The binder covers a mostly helical surface of the bacterial RNA polymerase sigma factor SigS, where aromatic and aliphatic side chains lie among polar and charged ones. It is a helical minibinder of 93 residues. All structures and effects on binding described here are computed, not measured.

Target sequence: MKLTDKEIILKIKNGEIDYYSFIVGEYTNSIYRYIKTKIKKHEDVEDLVQNVFTSFYRAIERFDEEKPIKPYLYQIVKNELKMFYRSRKPVLPLKEEIYISDDNNLEIEDKESYLKLLSNQEKEIFIYIDEGYNYEEISRKINKPLNTVKSIIRRARVKLRIKNQE

Starting binder sequence: MTEEYKEKIKKKLSRVAKERVRELRRQGINPTPENMREFKRLVLRLKKIVDDDDVEAKPELLKALIGLPDYLIEIIIALMAQFLELKRIYDSQ

A model of the two together, with the target as the first chain:
């Protein structure tokens, strides 16, 4: 459990991939604190921290285990920050789903069948969801408060969930 | 940790997992049903680690990573980073 960084890298290179959890455990806090000084939005900080560790994982076969891990990780951090700033042009937010299970229940034939159950406003909202708009964008498009949009979607999904339980 | 904060972490892990799988599909990477089943099982095991409030890595949790393609292993790594970040924020207050 008190392995050196070199020993951990050698174990991972030797196929013991579970040892990567020690790298994540050792460096997450310091990397998070550093990125937080550079980026305002909490979700962006989280994304960059995740990207640092996935990038290092991809590099681990080429990483020289005789060298310290921390300088290499911070080079990745700097590269992630550069890419983040270059991509900070205004773009439309992508939609996100709250549920992680079986989102395949909204197949094409299911959509047509279930759209008949929805009010005109619910249909409009679900069309926007299919087109990739997030709830904040939908709120602006239909001129309703964000919490009202969430409530409408929640109630409509109850209707669709009951129909879809077969 | 409080039960409320455990639920917060688990919901965040679910969101990150779903978002990253969606990103794979946008890149044209479509995991097999078997690999997705194993991946989902590992996500559930990570949620159990949250419930047990056990932050130390477990060899048994990551043992199944040996059979997964790297692009799914990378998502598990991202989830571990997310969990540890939120746990340390909780512990530091």
């Amino acid at each position: 459990m008190k392995l050196t960084d070199k020993e951990i890298i050698l174990k991972i290179k030797n196929g013991e991939i579970d040892y990567y959890s020690f790298i994540v455990g050792e460096y997450t806090n310091s990397i998070y604190r550093y990125i937080k000084t550079k980026i305002k939005k909490h979700e962006d900080v989280e994304d960059l921290v995740q990207n640092v560790f996935t990038s290092f994982y991809r590099a681990i076969e080429r990483f020289d285990e005789e060298k310290p891990i921390k300088p290499y990780l911070y080079q990745i951090v700097k590269n992630e920050l550069k890419m983040f700033y270059r991509s900070r042009k205004p773009v439309l937010p992508l939609k996100e789903e709250i549920y992680i299970s079986d989102d395949n229940n909204l197949e094409i034939e299911d959509k047509e069948s279930y759209l008949k159950l929805l009010s005109n406003q619910e249909k409009e909202i679900f069309i926007y969801i299919d087109e990739g708009y997030n709830y904040e964008e939908i709120s602006r498009k239909i001129n309703k408060p964000l919490n009202t949009v969430k409530s409408i979607i929640r109630r409509a999904r109850v209707k669709l969930r009951i129909k879809n339980q077969e | 940790m409080t039960e409320e904060y455990k639920e917060k972490i688990k919901k965040k892990l679910s969101r990150v997992a779903k978002e990253r799988v969606r990103e794979l599909r946008r890149q044209g990477i479509n995991p097999t049903p078997e690999n997705m089943r194993e991946f989902k099982r590992l996500v559930l095991r990570l949620k159990k680690i949250v419930d047990d409030d056990d932050v130390e890595a477990k060899p048994e949790l990551l043992k199944a990573l040996i059979g997964l393609p790297d692009y799914l292993i990378e998502i598990i790594i991202a989830l571990m980073a997310q969990f540890l970040e939120l746990k340390r924020i909780y512990d530091s207050q």

Q: What does R20→E, in the binder's first helix, do to the starting design?

A: The mutant is predicted to bind far worse, so R20 stays. Arginine hydrogen-bonds to the target's Q50 and N51, whereas the mutant cannot be placed reliably. Glutamate is shorter and probably misses these partners, and the nearby target D47 may repel it.

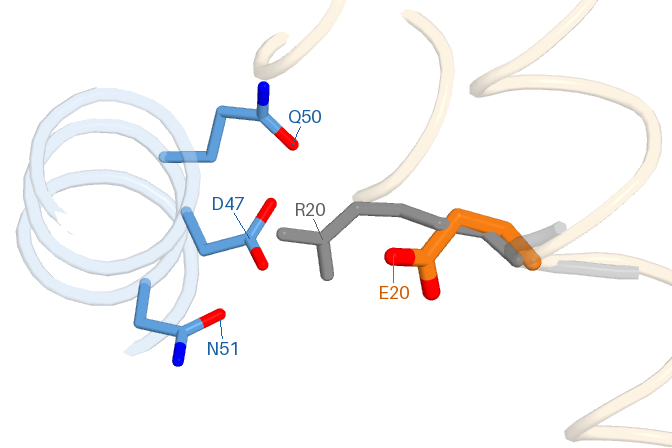
R20→E near target D47, Q50 and N51, with the old side chain gray, the new one orange and target residues blue. Here and below, any dashes link polar atoms that lie close in one sampled model; the discussion ignores those that don't recur across predictions.

Q: How does A78→L, in the fourth helix, fare?

A: It is predicted to destabilize the complex greatly and is dropped. The alanine rests against target Q50, and with leucine no clear binding arrangement emerges. A space that suits a methyl group may be too tight for a larger side chain.

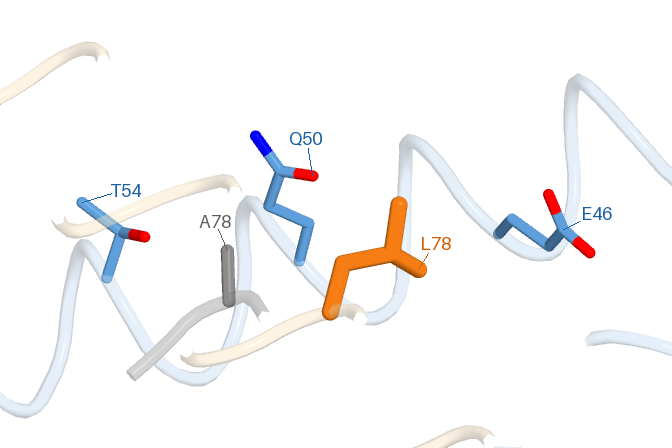
A78→L beside target E46, Q50 and T54.

Q: What follows from Q82→H, one turn further along?

A: This mutant is predicted to bind much worse, and Q82 is retained. Glutamine touches target E46 and hydrogen-bonds to target Q50. Histidine leaves the binder's position uncertain, perhaps because its rigid ring cannot put a donor or acceptor where the flexible amide does.

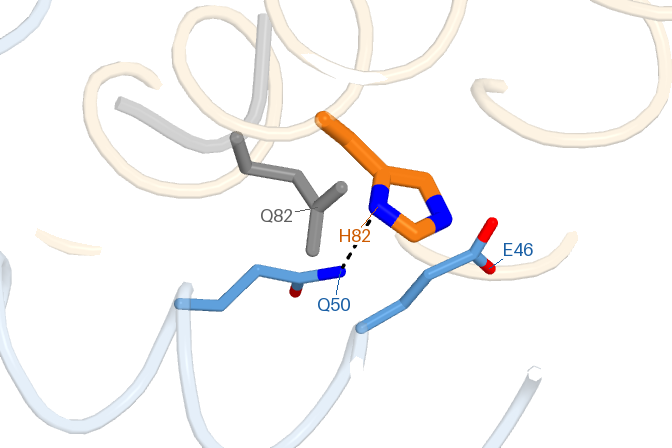
Q82→H with target E46 and Q50.

Q: And L84→Q, on the same helix?

A: The substitution is predicted to destabilize the complex, so the starting design stands. Leucine makes a nonpolar contact with target V24, for which a polar amide is probably a poor partner. The mutant's placement is too uncertain to confirm this.

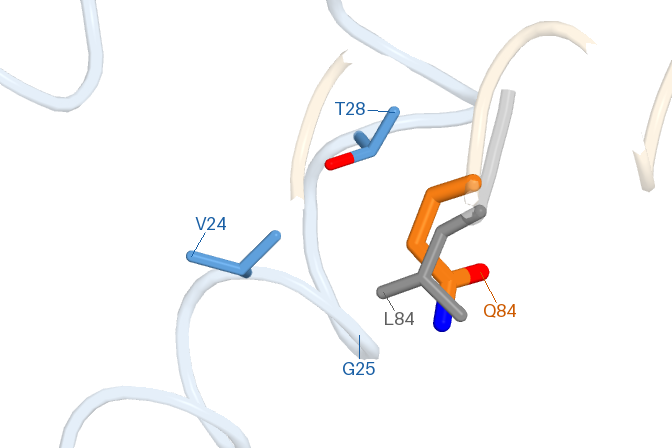
L84→Q near target V24, G25 and T28.

Q: What is the effect of E85→I, at the next position?

A: The mutant is predicted to bind far better and becomes the best design so far. Glutamate lies against target Y32, while isoleucine keeps that contact and also reaches target E46 and V49. The likely benefit is a nonpolar side chain filling a partly hydrophobic patch, with a negative charge removed from near target E46. Binder Q82 also gains a hydrogen bond to that glutamate, although binder R88 now sits near the target's positive R33.

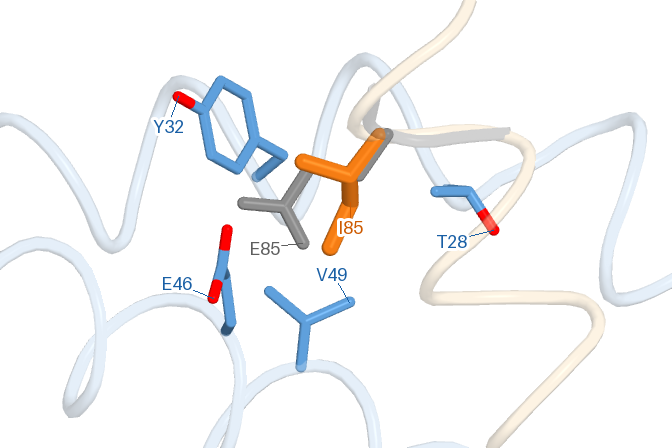
E85→I among target T28, Y32, E46 and V49.

Q: With I85 in place, how does R20→K/A78→L/R88→P/I89→L compare?

A: Together these are predicted to destabilize the complex severely, and none is kept. The original residues contact target Q50 and N51 (from R20), Q50 (from A78), N29 (from R88) and Y32 (from I89), but the mutant has no dependable fit. A78→L was already costly alone, proline tends to disrupt helices, and lysine offers fewer hydrogen bonds than arginine. Their shares cannot be separated here.

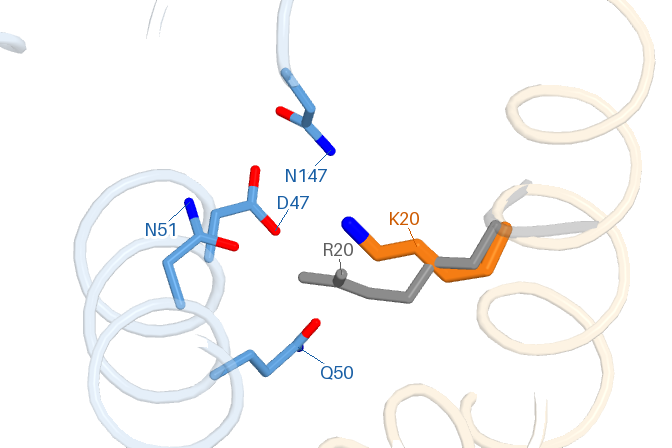
R20→K, one of the four substitutions, with target D47, Q50, N51 and N147.

Q: What happens with A81→S, in the middle of the fourth helix?

A: The serine mutant is predicted to bind worse and is set aside. Alanine only grazes target V24, T28, V49 and F53. Serine sits more firmly against that phenylalanine, and the binder shifts. Burying a hydroxyl in such nonpolar surroundings may cost more than the closer contact returns.

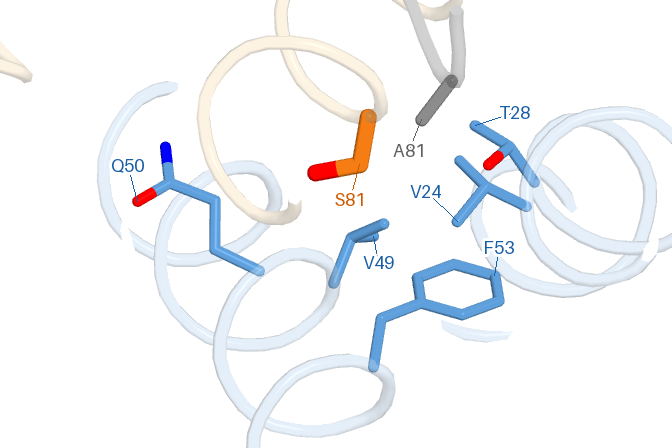
A81→S surrounded by target V24, T28, V49, Q50 and F53.

Q: What about E19→R/Q27→R/M80→I/R88→M, spread over the first and fourth helices?

A: This set is predicted to stabilize the complex, and all four substitutions are carried forward. Binder E19 has no steady partner, but R19 forms a salt bridge with target D47. Position 27 makes no lasting contact either way. M80 lies against target S21 and V24, whereas I80 merely brushes the valine. M88 gives up arginine's hydrogen bond to target N29, but touches target N29 and Y32 and removes the positive charge near target R33. The binder moves, and its R22 pairs with target D130. Better charge matching is a plausible cause, though no single substitution can be credited.

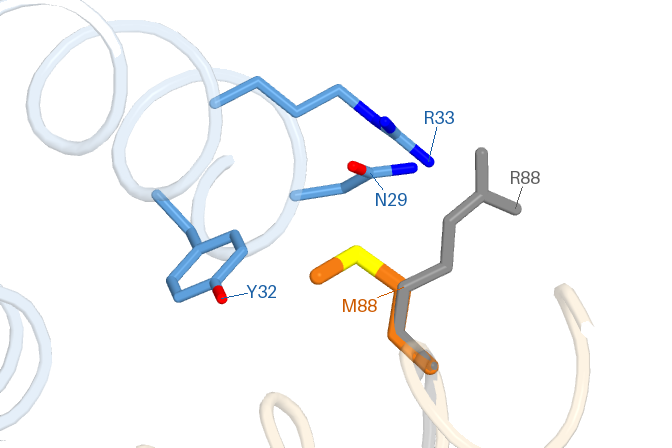
R88→M, one of the four substitutions, beside target N29, Y32 and R33.

Q: How does K58→L, in the third helix, affect this design?

A: With leucine it is predicted to bind better, making this the best design so far. Neither residue steadily touches the target, so direct contacts do not explain the gain. The binder settles differently: its P59 meets target S21 and its L62 meets target Y20, while its L84 leaves target T28. The effect may therefore be indirect.

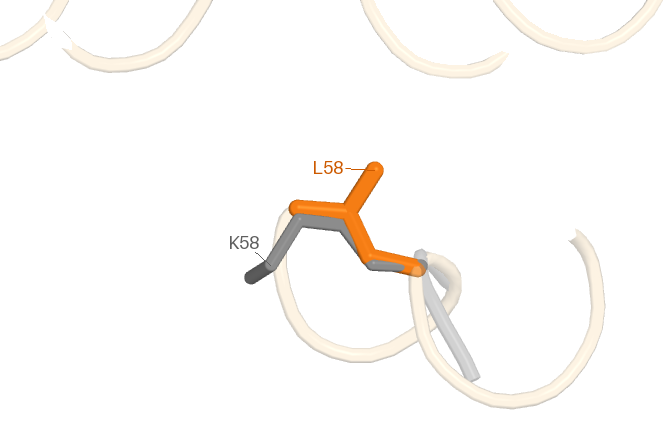
K58→L, with no target residue close enough to be drawn.

Q: Now that L58 is included, what does R25→V do in the first helix?

A: Predicted binding is about the same, and R25 stays. Neither side chain has a consistent target partner. The binder shifts and its R22 loses the salt bridge to target D130, which suggests that this pair contributes little.

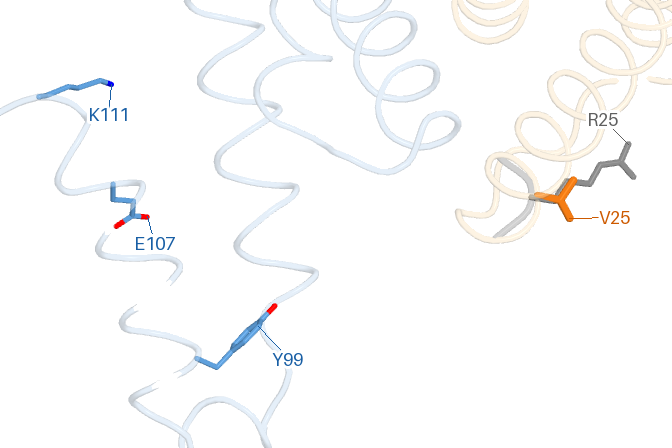
R25→V with target Y99, E107 and K111.

Q: And the neighbouring R26→A?

A: It is predicted to leave the complex about as stable and is not adopted. Alanine gives up arginine's salt bridge to E96, in a target loop. Meanwhile binder L84 and I89 gain contacts with target T28 and Y32, respectively. These may compensate, or the bridge may simply be worth little.

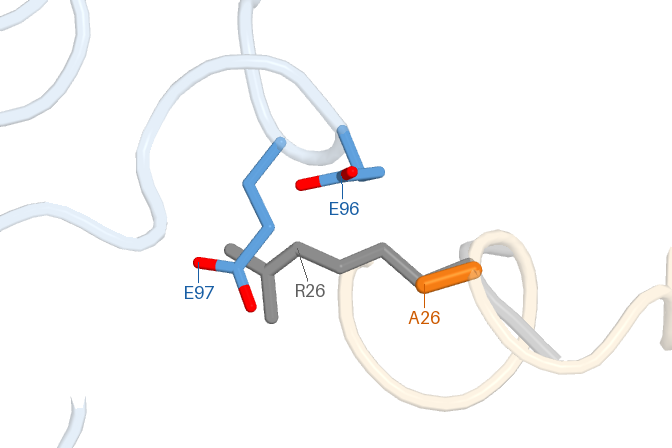
R26→A near target E96 and E97.

Q: What comes of R15→G, earlier in the first helix?

A: The mutant is predicted to bind about as well, leaving the best design so far unchanged. Arginine hydrogen-bonds to the backbone of target E131 and lies against that residue and target Y133. Glycine holds none of these contacts, and the binder shifts, separating its R22 from target D130. This part of the interface appears tolerant.

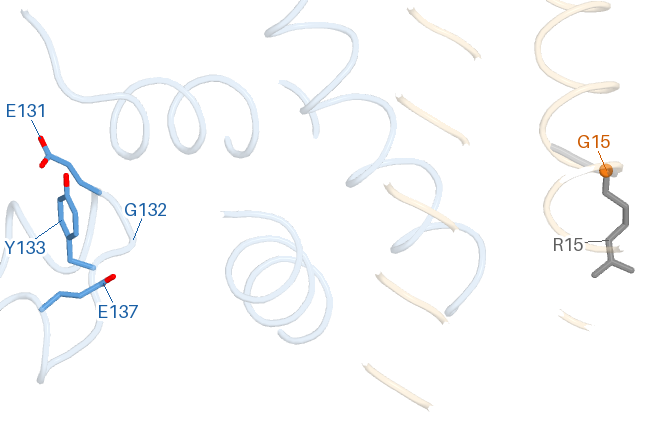
R15→G beside target E131, G132, Y133 and E137.

Q: How does R15→K compare with the best design so far?

A: Again predicted binding hardly changes, and R15 remains. Lysine keeps the charge but loses arginine's contacts. As the binder moves, its I89 meets target Y32 and its R22 parts from target D130. Both mutants at this position suggest that arginine is dispensable here.

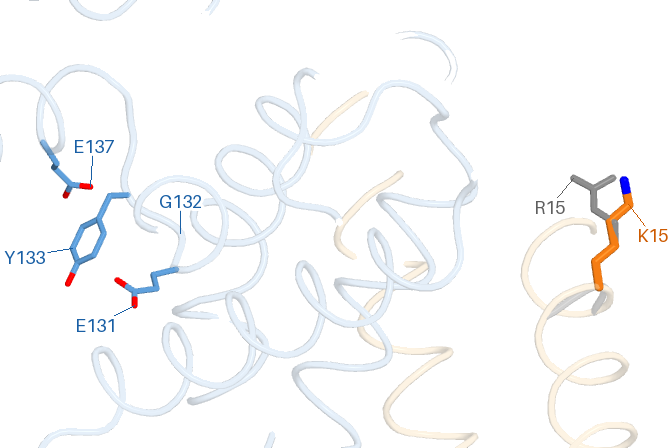
R15→K beside target E131, G132, Y133 and E137.

Q: What does K63→R, in the third helix, bring?

A: The complex is predicted to be about equally stable, so K63 stays. Lysine already touches target D18, and arginine adds a salt bridge to it, while binder K11 gains one with target E137. Surface ion pairs compete with water, which may explain why these add so little.

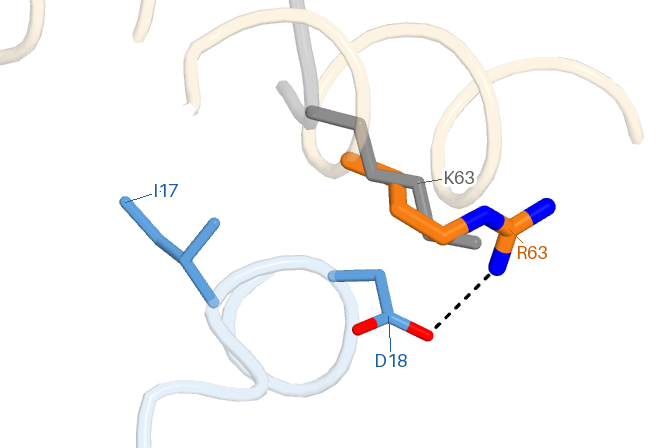
K63→R near target I17 and D18.

Q: How does A78→T, in the fourth helix, turn out?

A: This mutant is predicted to bind worse and is not kept. Threonine touches target Q50 just as alanine does, and binder A81 gains contact with target F53, so the contacts show no obvious cause. Since leucine is also disfavored here, space may be limited, and threonine's branched side chain suits a helix less well.

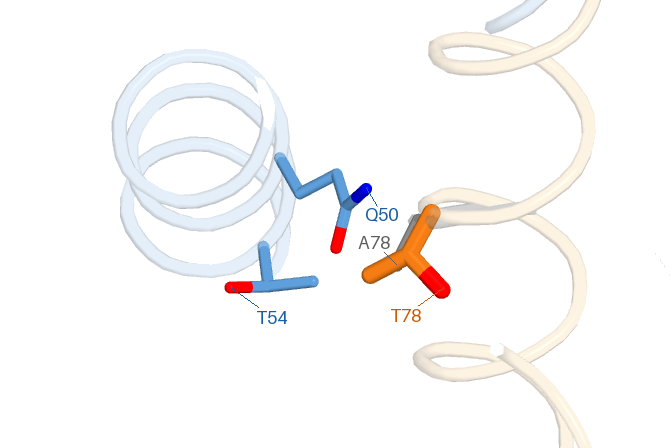
A78→T with target Q50 and T54.

The best design overall carries E19→R/Q27→R/K58→L/M80→I/E85→I/R88→M. It is predicted to bind far better than the starting design, and its interface is modelled with confidence.

Final binder sequence: MTEEYKEKIKKKLSRVAKRRVRELRRRGINPTPENMREFKRLVLRLKKIVDDDDVEALPELLKALIGLPDYLIEIIIALIAQFLILKMIYDSQ

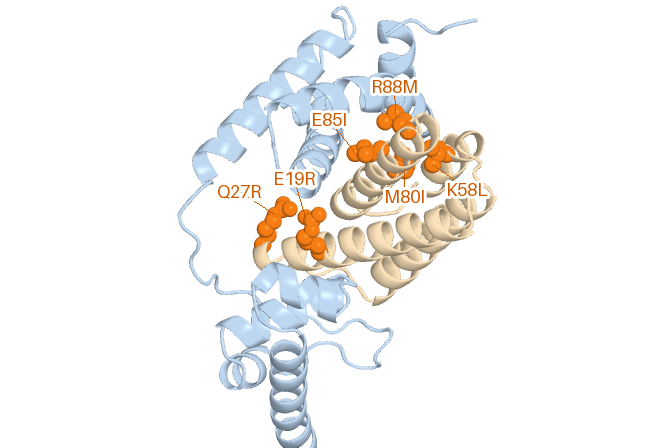
The final complex, with the target pale blue, the binder pale orange and side chains that differ from the start as orange spheres.

Against this surface of SigS, the predictions favor a closely fitting fourth helix. They prefer nonpolar side chains at binder position 85, against target Y32 and V49, and at 84, against target V24, with small alanines at 78 and 81. Binder I73 and I77 extend the nonpolar contact toward target Y57, though neither is varied. Polar contacts appear to center on target Q50, which hydrogen-bonds to both the long arginine at binder position 20 and the glutamine at 82.

Binder R19, facing target D47, and the uncharged M88 are favored only as part of a group, and L58 seems to help indirectly. Binder positions 15, 25, 26 and 63 tolerate the substitutions tried, so an extra salt bridge is no guarantee of a gain. The predictions argue against glutamate at 20 or 85, larger residues at 78, histidine at 82, and polar side chains at 81 or 84.